Edits to a minibinder against a flavin reductase-like protein

The target was a flavin reductase-like domain-containing protein, possibly a single domain of it. Its site comprised a strand from Thr119 to Glu125, Trp130 on another strand, and the loop residues Gly65, Ser101, Pro102 and Ile103. All structures and binding outcomes here were computed from models of the complex, not measured.

Target sequence: MNAERFRDVMASFPSGVVVLTAFGHDSQPRGLTVSAFCAVSLEPPLALACIDKTSNTLPAVEHTGGFTANILAAGREQLARRMATKVTDKFDSIRWRRPNSPIGGPILEEDAAAYAVCTLRDTIEAGDHWVLVGLVTEGDHREGVAPMIFSRRGYHGLND

Starting binder, 65 residues: METLDLDGTAAEARRARAEADRIVAEAPDDLTPDERVLLRVSVISSGDKRTLRLVVPKELASRFR

The two are predicted to dock like this:
């Protein structure tokens, strides 16, 4: 299957939009937009995300042994697109706070509908990505805040 | 806190992870909350290779050497 056909197939599967975050060796925030995120287990509470092997966020996740998954609220398309790039000033214009745990990256509390702070349990090589399986140790959600949807290669609200 | 990497096969890693999880669960009650959240047992998988990565206090690290 060629890459174009594969992307067409996967574009038919609606997903949330997640910004994975971690702090680098320099204690500076790193982040990357992903759409490959799902719940894995209830007991223990596990989630997974997939990260490109070339991401500047991957070394930060490896260094700290964890990440924060920020499930973006509707209306944050520009932030989602910015966090999908490799620019170095991604966090200059967004508000964030540290999790209570020393593990995990920025919580984007104004832009996230929900967040999960994760400690790595498994890191699995899969083609051009790593699958990160994380134990969820801290998290919350914002009642009444609609999530952003990624479908058909575009960002949407729940009623679009 | 001390970081250890233990290489092995899938079978070796499953066994070592189960042992490490048990040892970490038995960690001294006098660890601070911050120390407890820094405890880590994770497996890195690439092809047939497995690496068990541990982040544990020095006193627990000696049980794996």
């Amino acid at each position: 299957m060629n890459a174009e056909r594969f992307r067409d197939v996967m574009a038919s599967f609606p997903s949330g939009v997640v910004v994975l975050t971690a702090f680098g060796h320099d204690s500076q925030p790193r982040g990357l937009t992903v759409s490959a995120f799902c719940a894995v287990s209830l007991e223990p509470p596990l989630a997974l995300a997939c990260i490109d092997k070339t991401s500047n966020t991957l070394p930060a996740v490896e260094h700290t042994g964890g990440f924060t998954a920020n499930i973006l609220a509707a209306g944050r398309e520009q932030l989602a697109r910015r966090m999908a790039t490799k620019v170095t000033d991604k966090f200059d214009s967004i508000r964030w706070r540290r999790p209570n745990s020393p593990i995990g990256g920025p919580i984007l509390e104004e832009d996230a509908a929900a967040y999960a702070v994760c400690t790595l349990r498994d890191t699995i090589e899969a083609g051009d990505h790593w699958v990160l399986v994380g134990l969820v140790t801290e998290g919350d959600h914002r009642e009444g805040v609609a999530p952003m949807i990624f479908s058909r290669r575009g960002y949407h609200g729940l009623n679009d | 806190m001390e970081t250890l990497d233990l290489d092995g096969t899938a079978a070796e890693a499953r066994r070592a992870r189960a042992e490490a999880d048990r040892i970490v669960a038995e960690a001294p009650d006098d660890l601070t909350p911050d120390e407890r959240v820094l405890l880590r047992v994770s497996v890195i998988s690439s092809g047939d290779k497995r690496t068990l990565r541990l982040v544990v206090p020095k006193e627990l690290a000696s049980r794996f050497r």

The binder's second strand paired with the target's strand through backbone hydrogen bonds from binder Val43 and Ser45. Its first helix faced target Arg121 and Asp122, and its second helix met the Pro102 loop. Each candidate was made from the current lead, initially the starting binder, and compared with it.

The first candidate combined V37I and G47S. Binder Val37, in the second helix, had packed on target Pro102, while the loop residue Gly47 had grazed target Glu125. The pair was predicted to weaken binding greatly, and no reliable pose emerged. Both edits added bulk, so crowding was possible at either place.

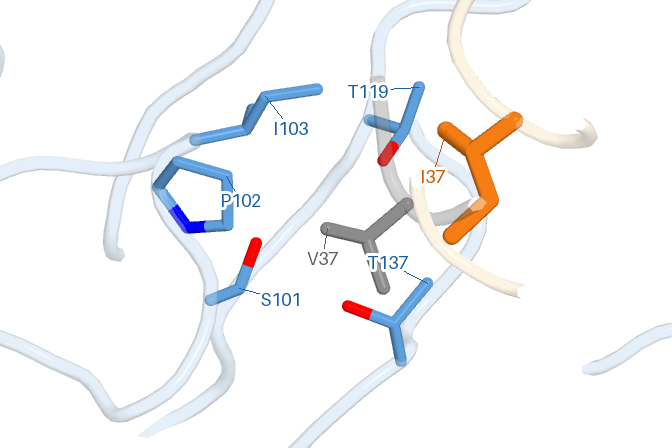
V37I laid onto the earlier pose near target Ser101, Pro102 and Ile103, with the old side chain gray, the new one orange and target residues blue. These views use one predicted model apiece and draw its polar contacts as dashes; a bond that most other predictions lack is treated as absent in the text.

R17Y changed an arginine in the binder's first helix. Arg17 had formed a salt bridge with target Asp122 and a hydrogen bond to the backbone of target Arg121, packing on that residue despite their like charges. The edit was predicted to diminish binding, and left the pose uncertain. Tyrosine is uncharged, so the loss of the salt bridge was a likely cause.

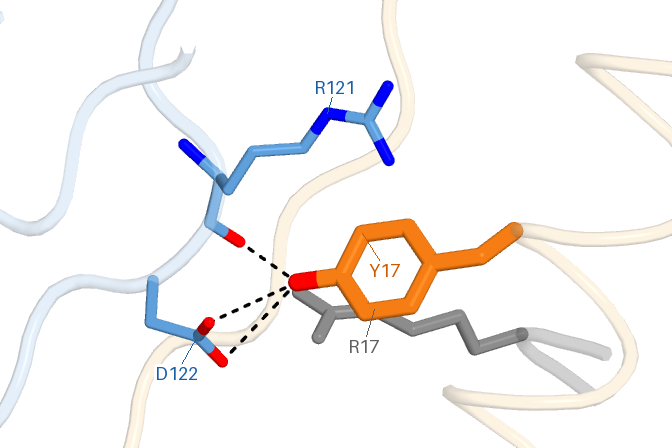
R17Y beside target Arg121 and Asp122.

Next came V37L with R53L. Binder Val37 had rested on target Pro102, and Arg53, in the third strand, had no consistent target contact. Predicted binding weakened sharply, with no dependable pose. Leucine may have been too large beside the proline, though an effect of R53L on the binder's fold could not be excluded.

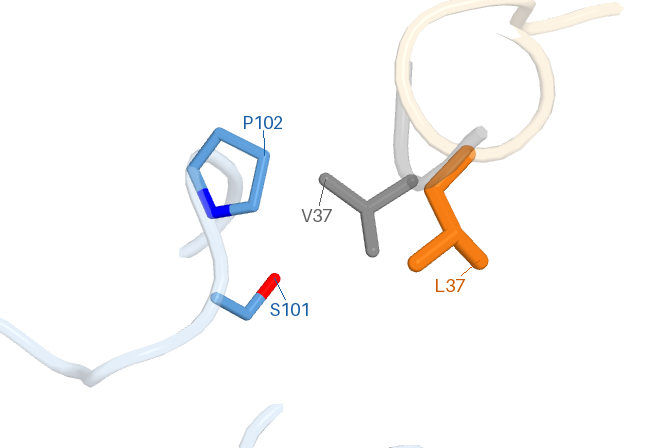
V37L near target Ser101 and Pro102.

R17Q returned to the binder arginine that engaged target Arg121 and Asp122. It was predicted to weaken binding substantially, and the complex could not be modelled with confidence. Glutamine can donate hydrogen bonds but is shorter and neutral, suggesting that polarity alone could not replace arginine's reach and charge.

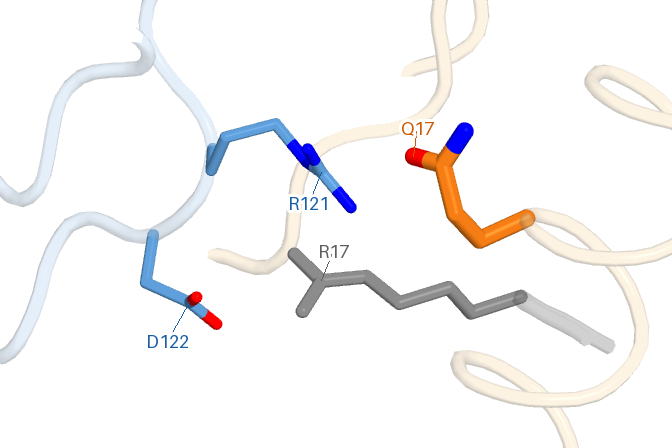
R17Q beside target Arg121 and Asp122.

Another candidate joined R17Q, at that same contact, to V41E in the binder's second strand, where valine had brushed target Leu120 and Arg121. Together they were predicted to diminish binding greatly, again without a reliable pose. Since R17Q alone had done likewise, this showed only that the glutamate did not rescue it.

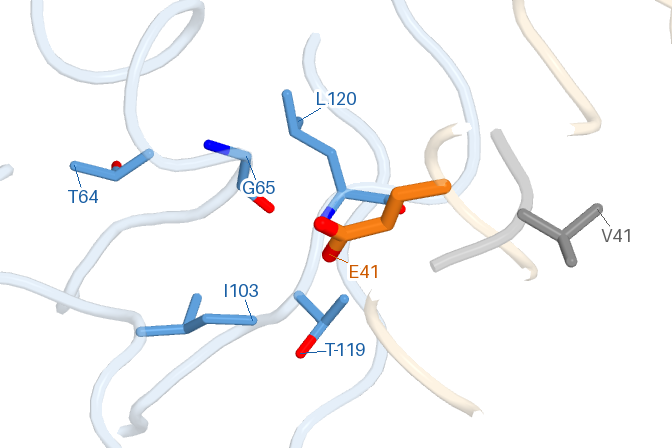
V41E laid onto the earlier pose near target Gly65, Ile103, Thr119 and Leu120.

V37A shortened the binder side chain lying against target Pro102. This edit was predicted to strengthen binding, and the candidate became the current lead. Alanine still packed on the proline, and binder Val41 gained a backbone hydrogen bond to target Arg121. The smaller side chain probably let the binder settle closer and extend the strand pairing.

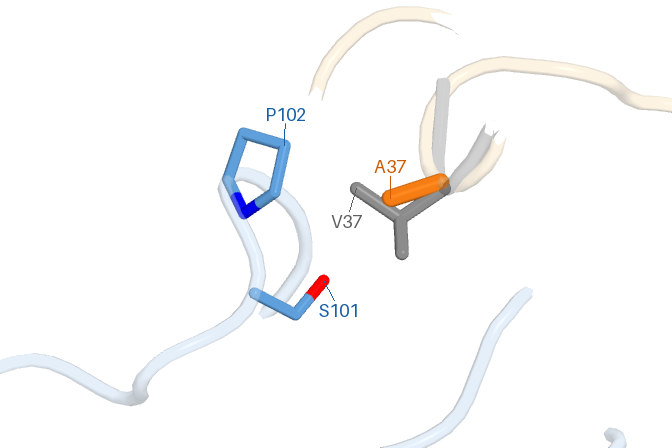
V37A beside target Ser101 and Pro102.

A37G and V41S were then tried together. Binder Ala37 had packed on target Pro102, and Val41 had made the backbone bond to target Arg121. The combination was predicted to weaken binding. Gly37 only grazed target Pro102 and Ile103, while Ser41 kept the backbone bond and added a hydrogen bond to Arg121. Binder Arg40 shifted from target Gly65 to Ile103, and binder Ser42 gained packing on target Leu120. The new contacts may have been outweighed by looser packing on the proline, or by glycine and serine supporting the helix and strand less well.

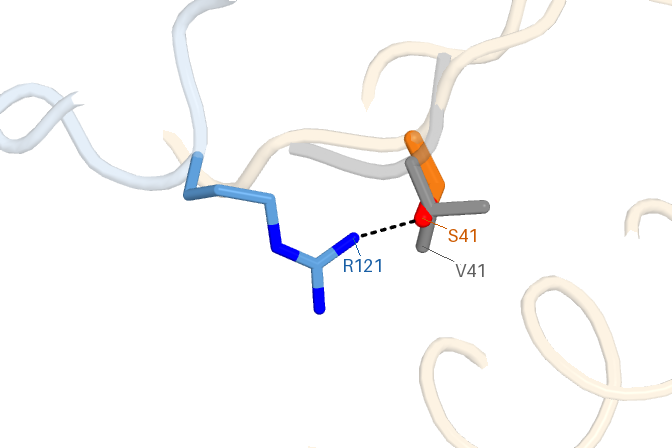
V41S beside target Arg121.

D21E and R40K each preserved a charge. Binder Asp21, in the first helix, had formed a salt bridge with target Arg121, and Arg40, in the second strand, had packed on target Gly65. Binding was predicted to diminish. Glu21 made no lasting contact, Lys40 packed on target Gly65 and Thr119, and binder Val41 lost its backbone bond. The longer acid may have been misplaced for the salt bridge, although neither edit was tested alone.

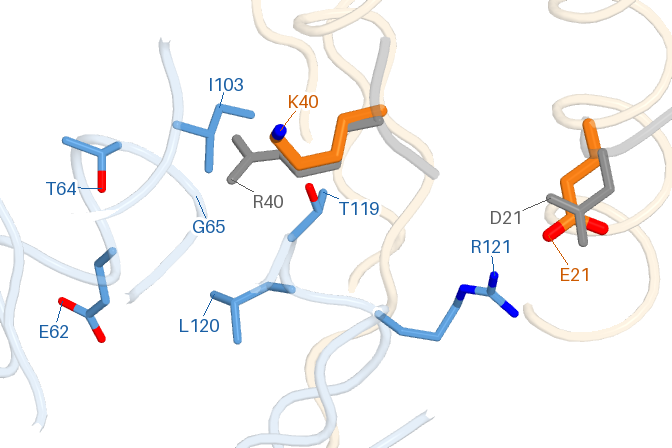
R40K and D21E with target Gly65, Thr119 and Arg121 among the surrounding residues.

D34E lengthened an acid in the binder's second helix that had only skimmed target Pro102. Predicted binding was essentially unchanged, and the current lead was kept. Glutamate made the same marginal contact, as might be expected at the rim of an interface.

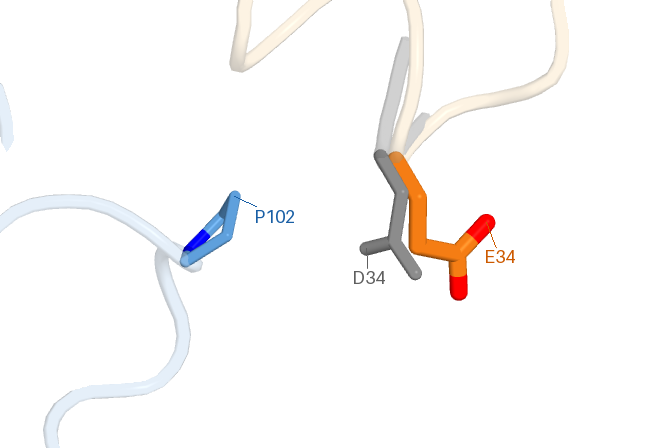
D34E near target Pro102.

V41F placed an aromatic ring where binder Val41 had bonded through its backbone to target Arg121. It was predicted to weaken binding markedly. Phe41 lost that bond and only brushed target Leu120 and Arg121, although binder Ser42 gained packing on Leu120. The ring may have been too bulky for the strands to sit well together.

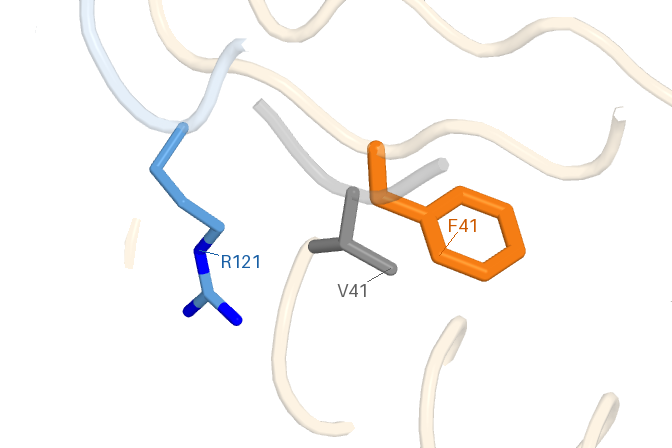
V41F beside target Arg121.

The following candidate carried L38R and V41I. Binder Leu38, in the second helix, had packed on target Pro102, and Val41 had supplied the backbone bond to target Arg121. The pair was predicted to boost binding, and both edits joined Ala37 in the current lead. Arg38 still packed on the proline, Ile41 lightly touched target Leu120 and Arg121, and binder Arg40 gained a hydrogen bond to the backbone of target Glu62. The backbone bond at position 41 was absent here too, so its loss alone could not explain the phenylalanine result. Isoleucine's strand-favoring shape or arginine's suitability for an exposed edge may have helped, but neither could be credited separately.

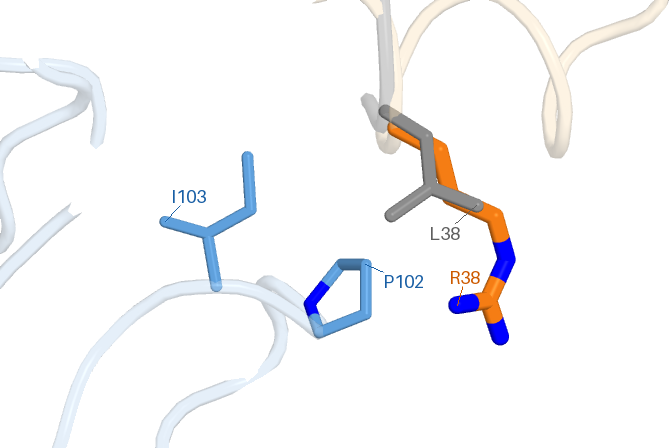
L38R beside target Pro102 and Ile103.

S42H enlarged a residue in the binder's second strand that had packed on target Arg121. It was predicted to strengthen binding and was carried into the current lead. His42 packed along target Leu120, Arg121, Asp122 and Thr123 and formed a hydrogen bond to Thr123. Binder Arg40 gave up its bond to target Glu62 and packed on Ile103, while Ile41 showed the backbone bond to target Arg121. The imidazole ring probably helped by covering more of the strand while offering a polar partner to the threonine.

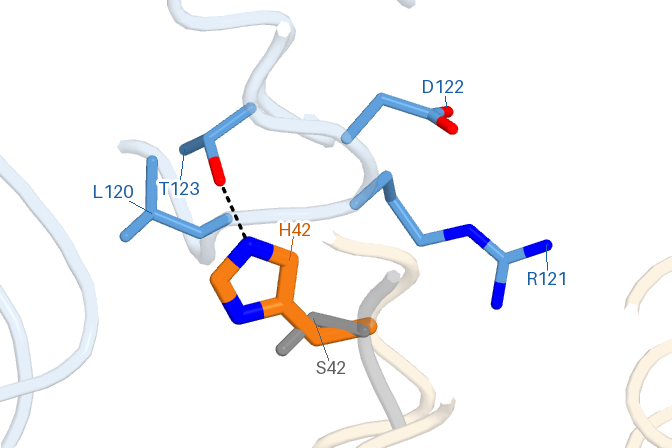
S42H against target Leu120, Arg121, Asp122 and Thr123.

R17Y was then combined with A37W. Binder Arg17 had engaged target Arg121 and Asp122, and Ala37 had sat against target Pro102. This candidate was predicted to diminish binding severely. Tyr17 made a hydrogen bond to Arg121 but no salt bridge, and Trp37 packed on target Ser101 and Pro102. Binder Arg40 lost its packing on target Gly65 and Ile103, and Ile41 lost its backbone bond. Tryptophan may have wedged the partners apart, but R17Y had already been unfavorable alone.

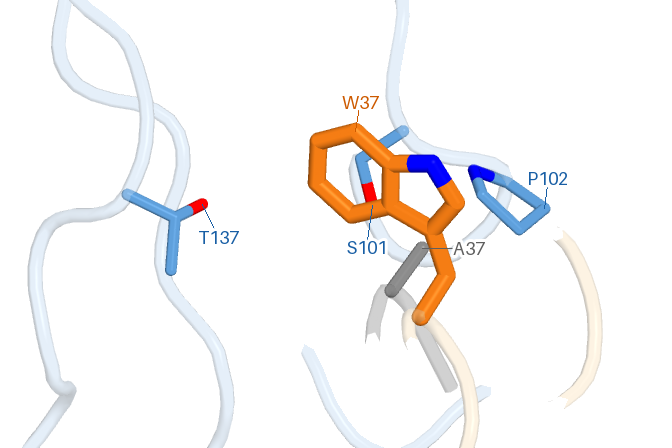
A37W near target Ser101, Pro102 and Thr137.

H42L replaced the binder histidine that lay along target Leu120 to Thr123. The edit was predicted to weaken binding greatly, and no trustworthy pose remained. Leucine cannot form a side-chain hydrogen bond to Thr123, and its nonpolar bulk probably suited this largely polar stretch poorly.

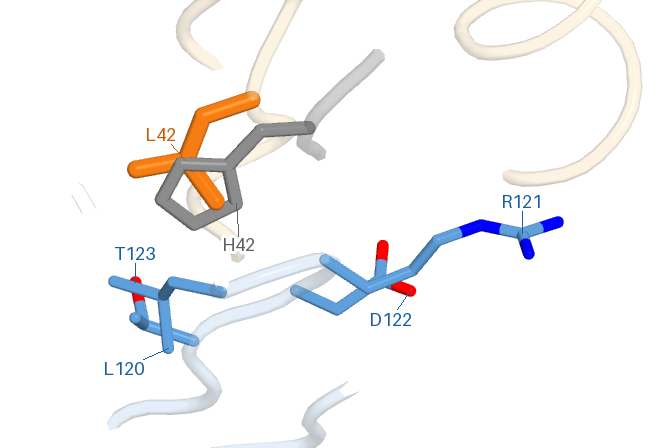
H42L near target Leu120, Arg121, Asp122 and Thr123.

R40E reversed the charge of the binder residue packed on target Gly65 and Ile103. Predicted binding diminished steeply, and the pose was unreliable. Glutamate may have lacked the reach for that packing, or been repelled by nearby target Glu62.

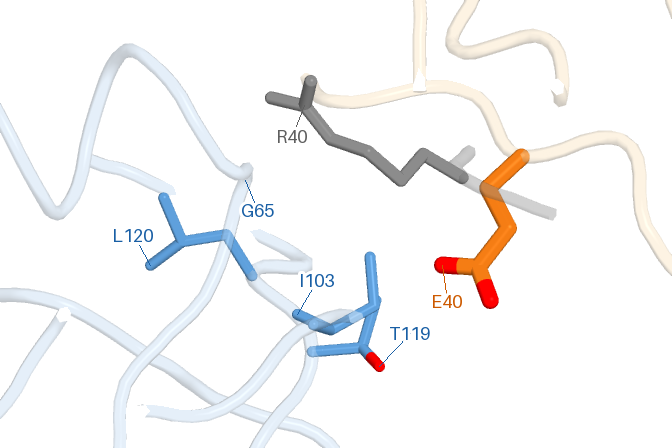
R40E near target Gly65, Ile103, Thr119 and Leu120.

H42M put a flexible side chain where binder His42 had covered the strand and bonded to target Thr123. It was predicted to weaken binding considerably, with no dependable pose. Serine had been tolerated here whereas leucine and methionine were not, suggesting that the position needed polarity more than bulk.

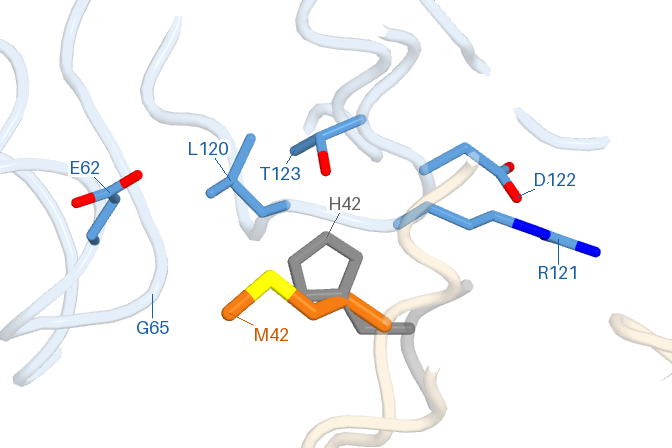
H42M near target Leu120, Arg121, Asp122 and Thr123.

The best design carried V37A, L38R, V41I and S42H. It had a confidently modelled interface and was predicted to bind far more strongly than the starting binder.

Final sequence: METLDLDGTAAEARRARAEADRIVAEAPDDLTPDERARLRIHVISSGDKRTLRLVVPKELASRFR

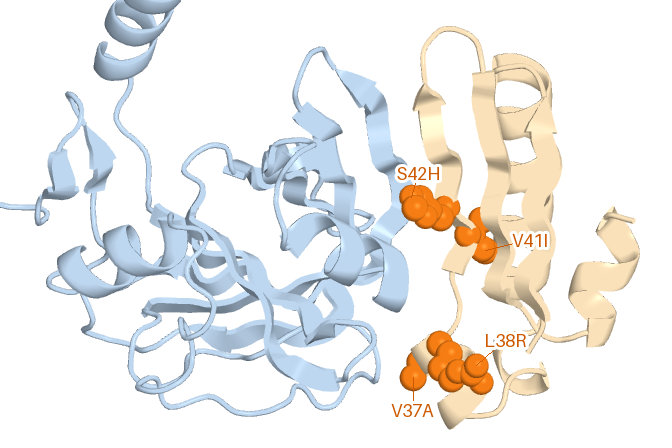
The whole final complex, with the target pale blue, the binder pale orange and the side chains that differ from the start as orange spheres.

The predictions favored a binder strand paired with target Arg121, Thr123 and Glu125 through the backbones of Ile41, Val43 and Ser45, with histidine at position 42 to pack along the strand and bond to Thr123. Binder Ile44 on target Trp130, Ser45 on Ile124 and Ser46 on Glu125 completed the contact, though these were never varied. The models also favored keeping binder Arg17 and Asp21 opposite target Asp122 and Arg121, and Arg40 against target Gly65 and Ile103. At target Pro102 they preferred a small alanine at binder position 37, with arginine accommodated at 38 and isoleucine at 41 alongside it. They disfavored neutral replacements at 17, an acid at 40, phenylalanine at 41 and nonpolar side chains at 42. Larger residues or glycine at 37 also looked unfavorable, but were seen only with other edits.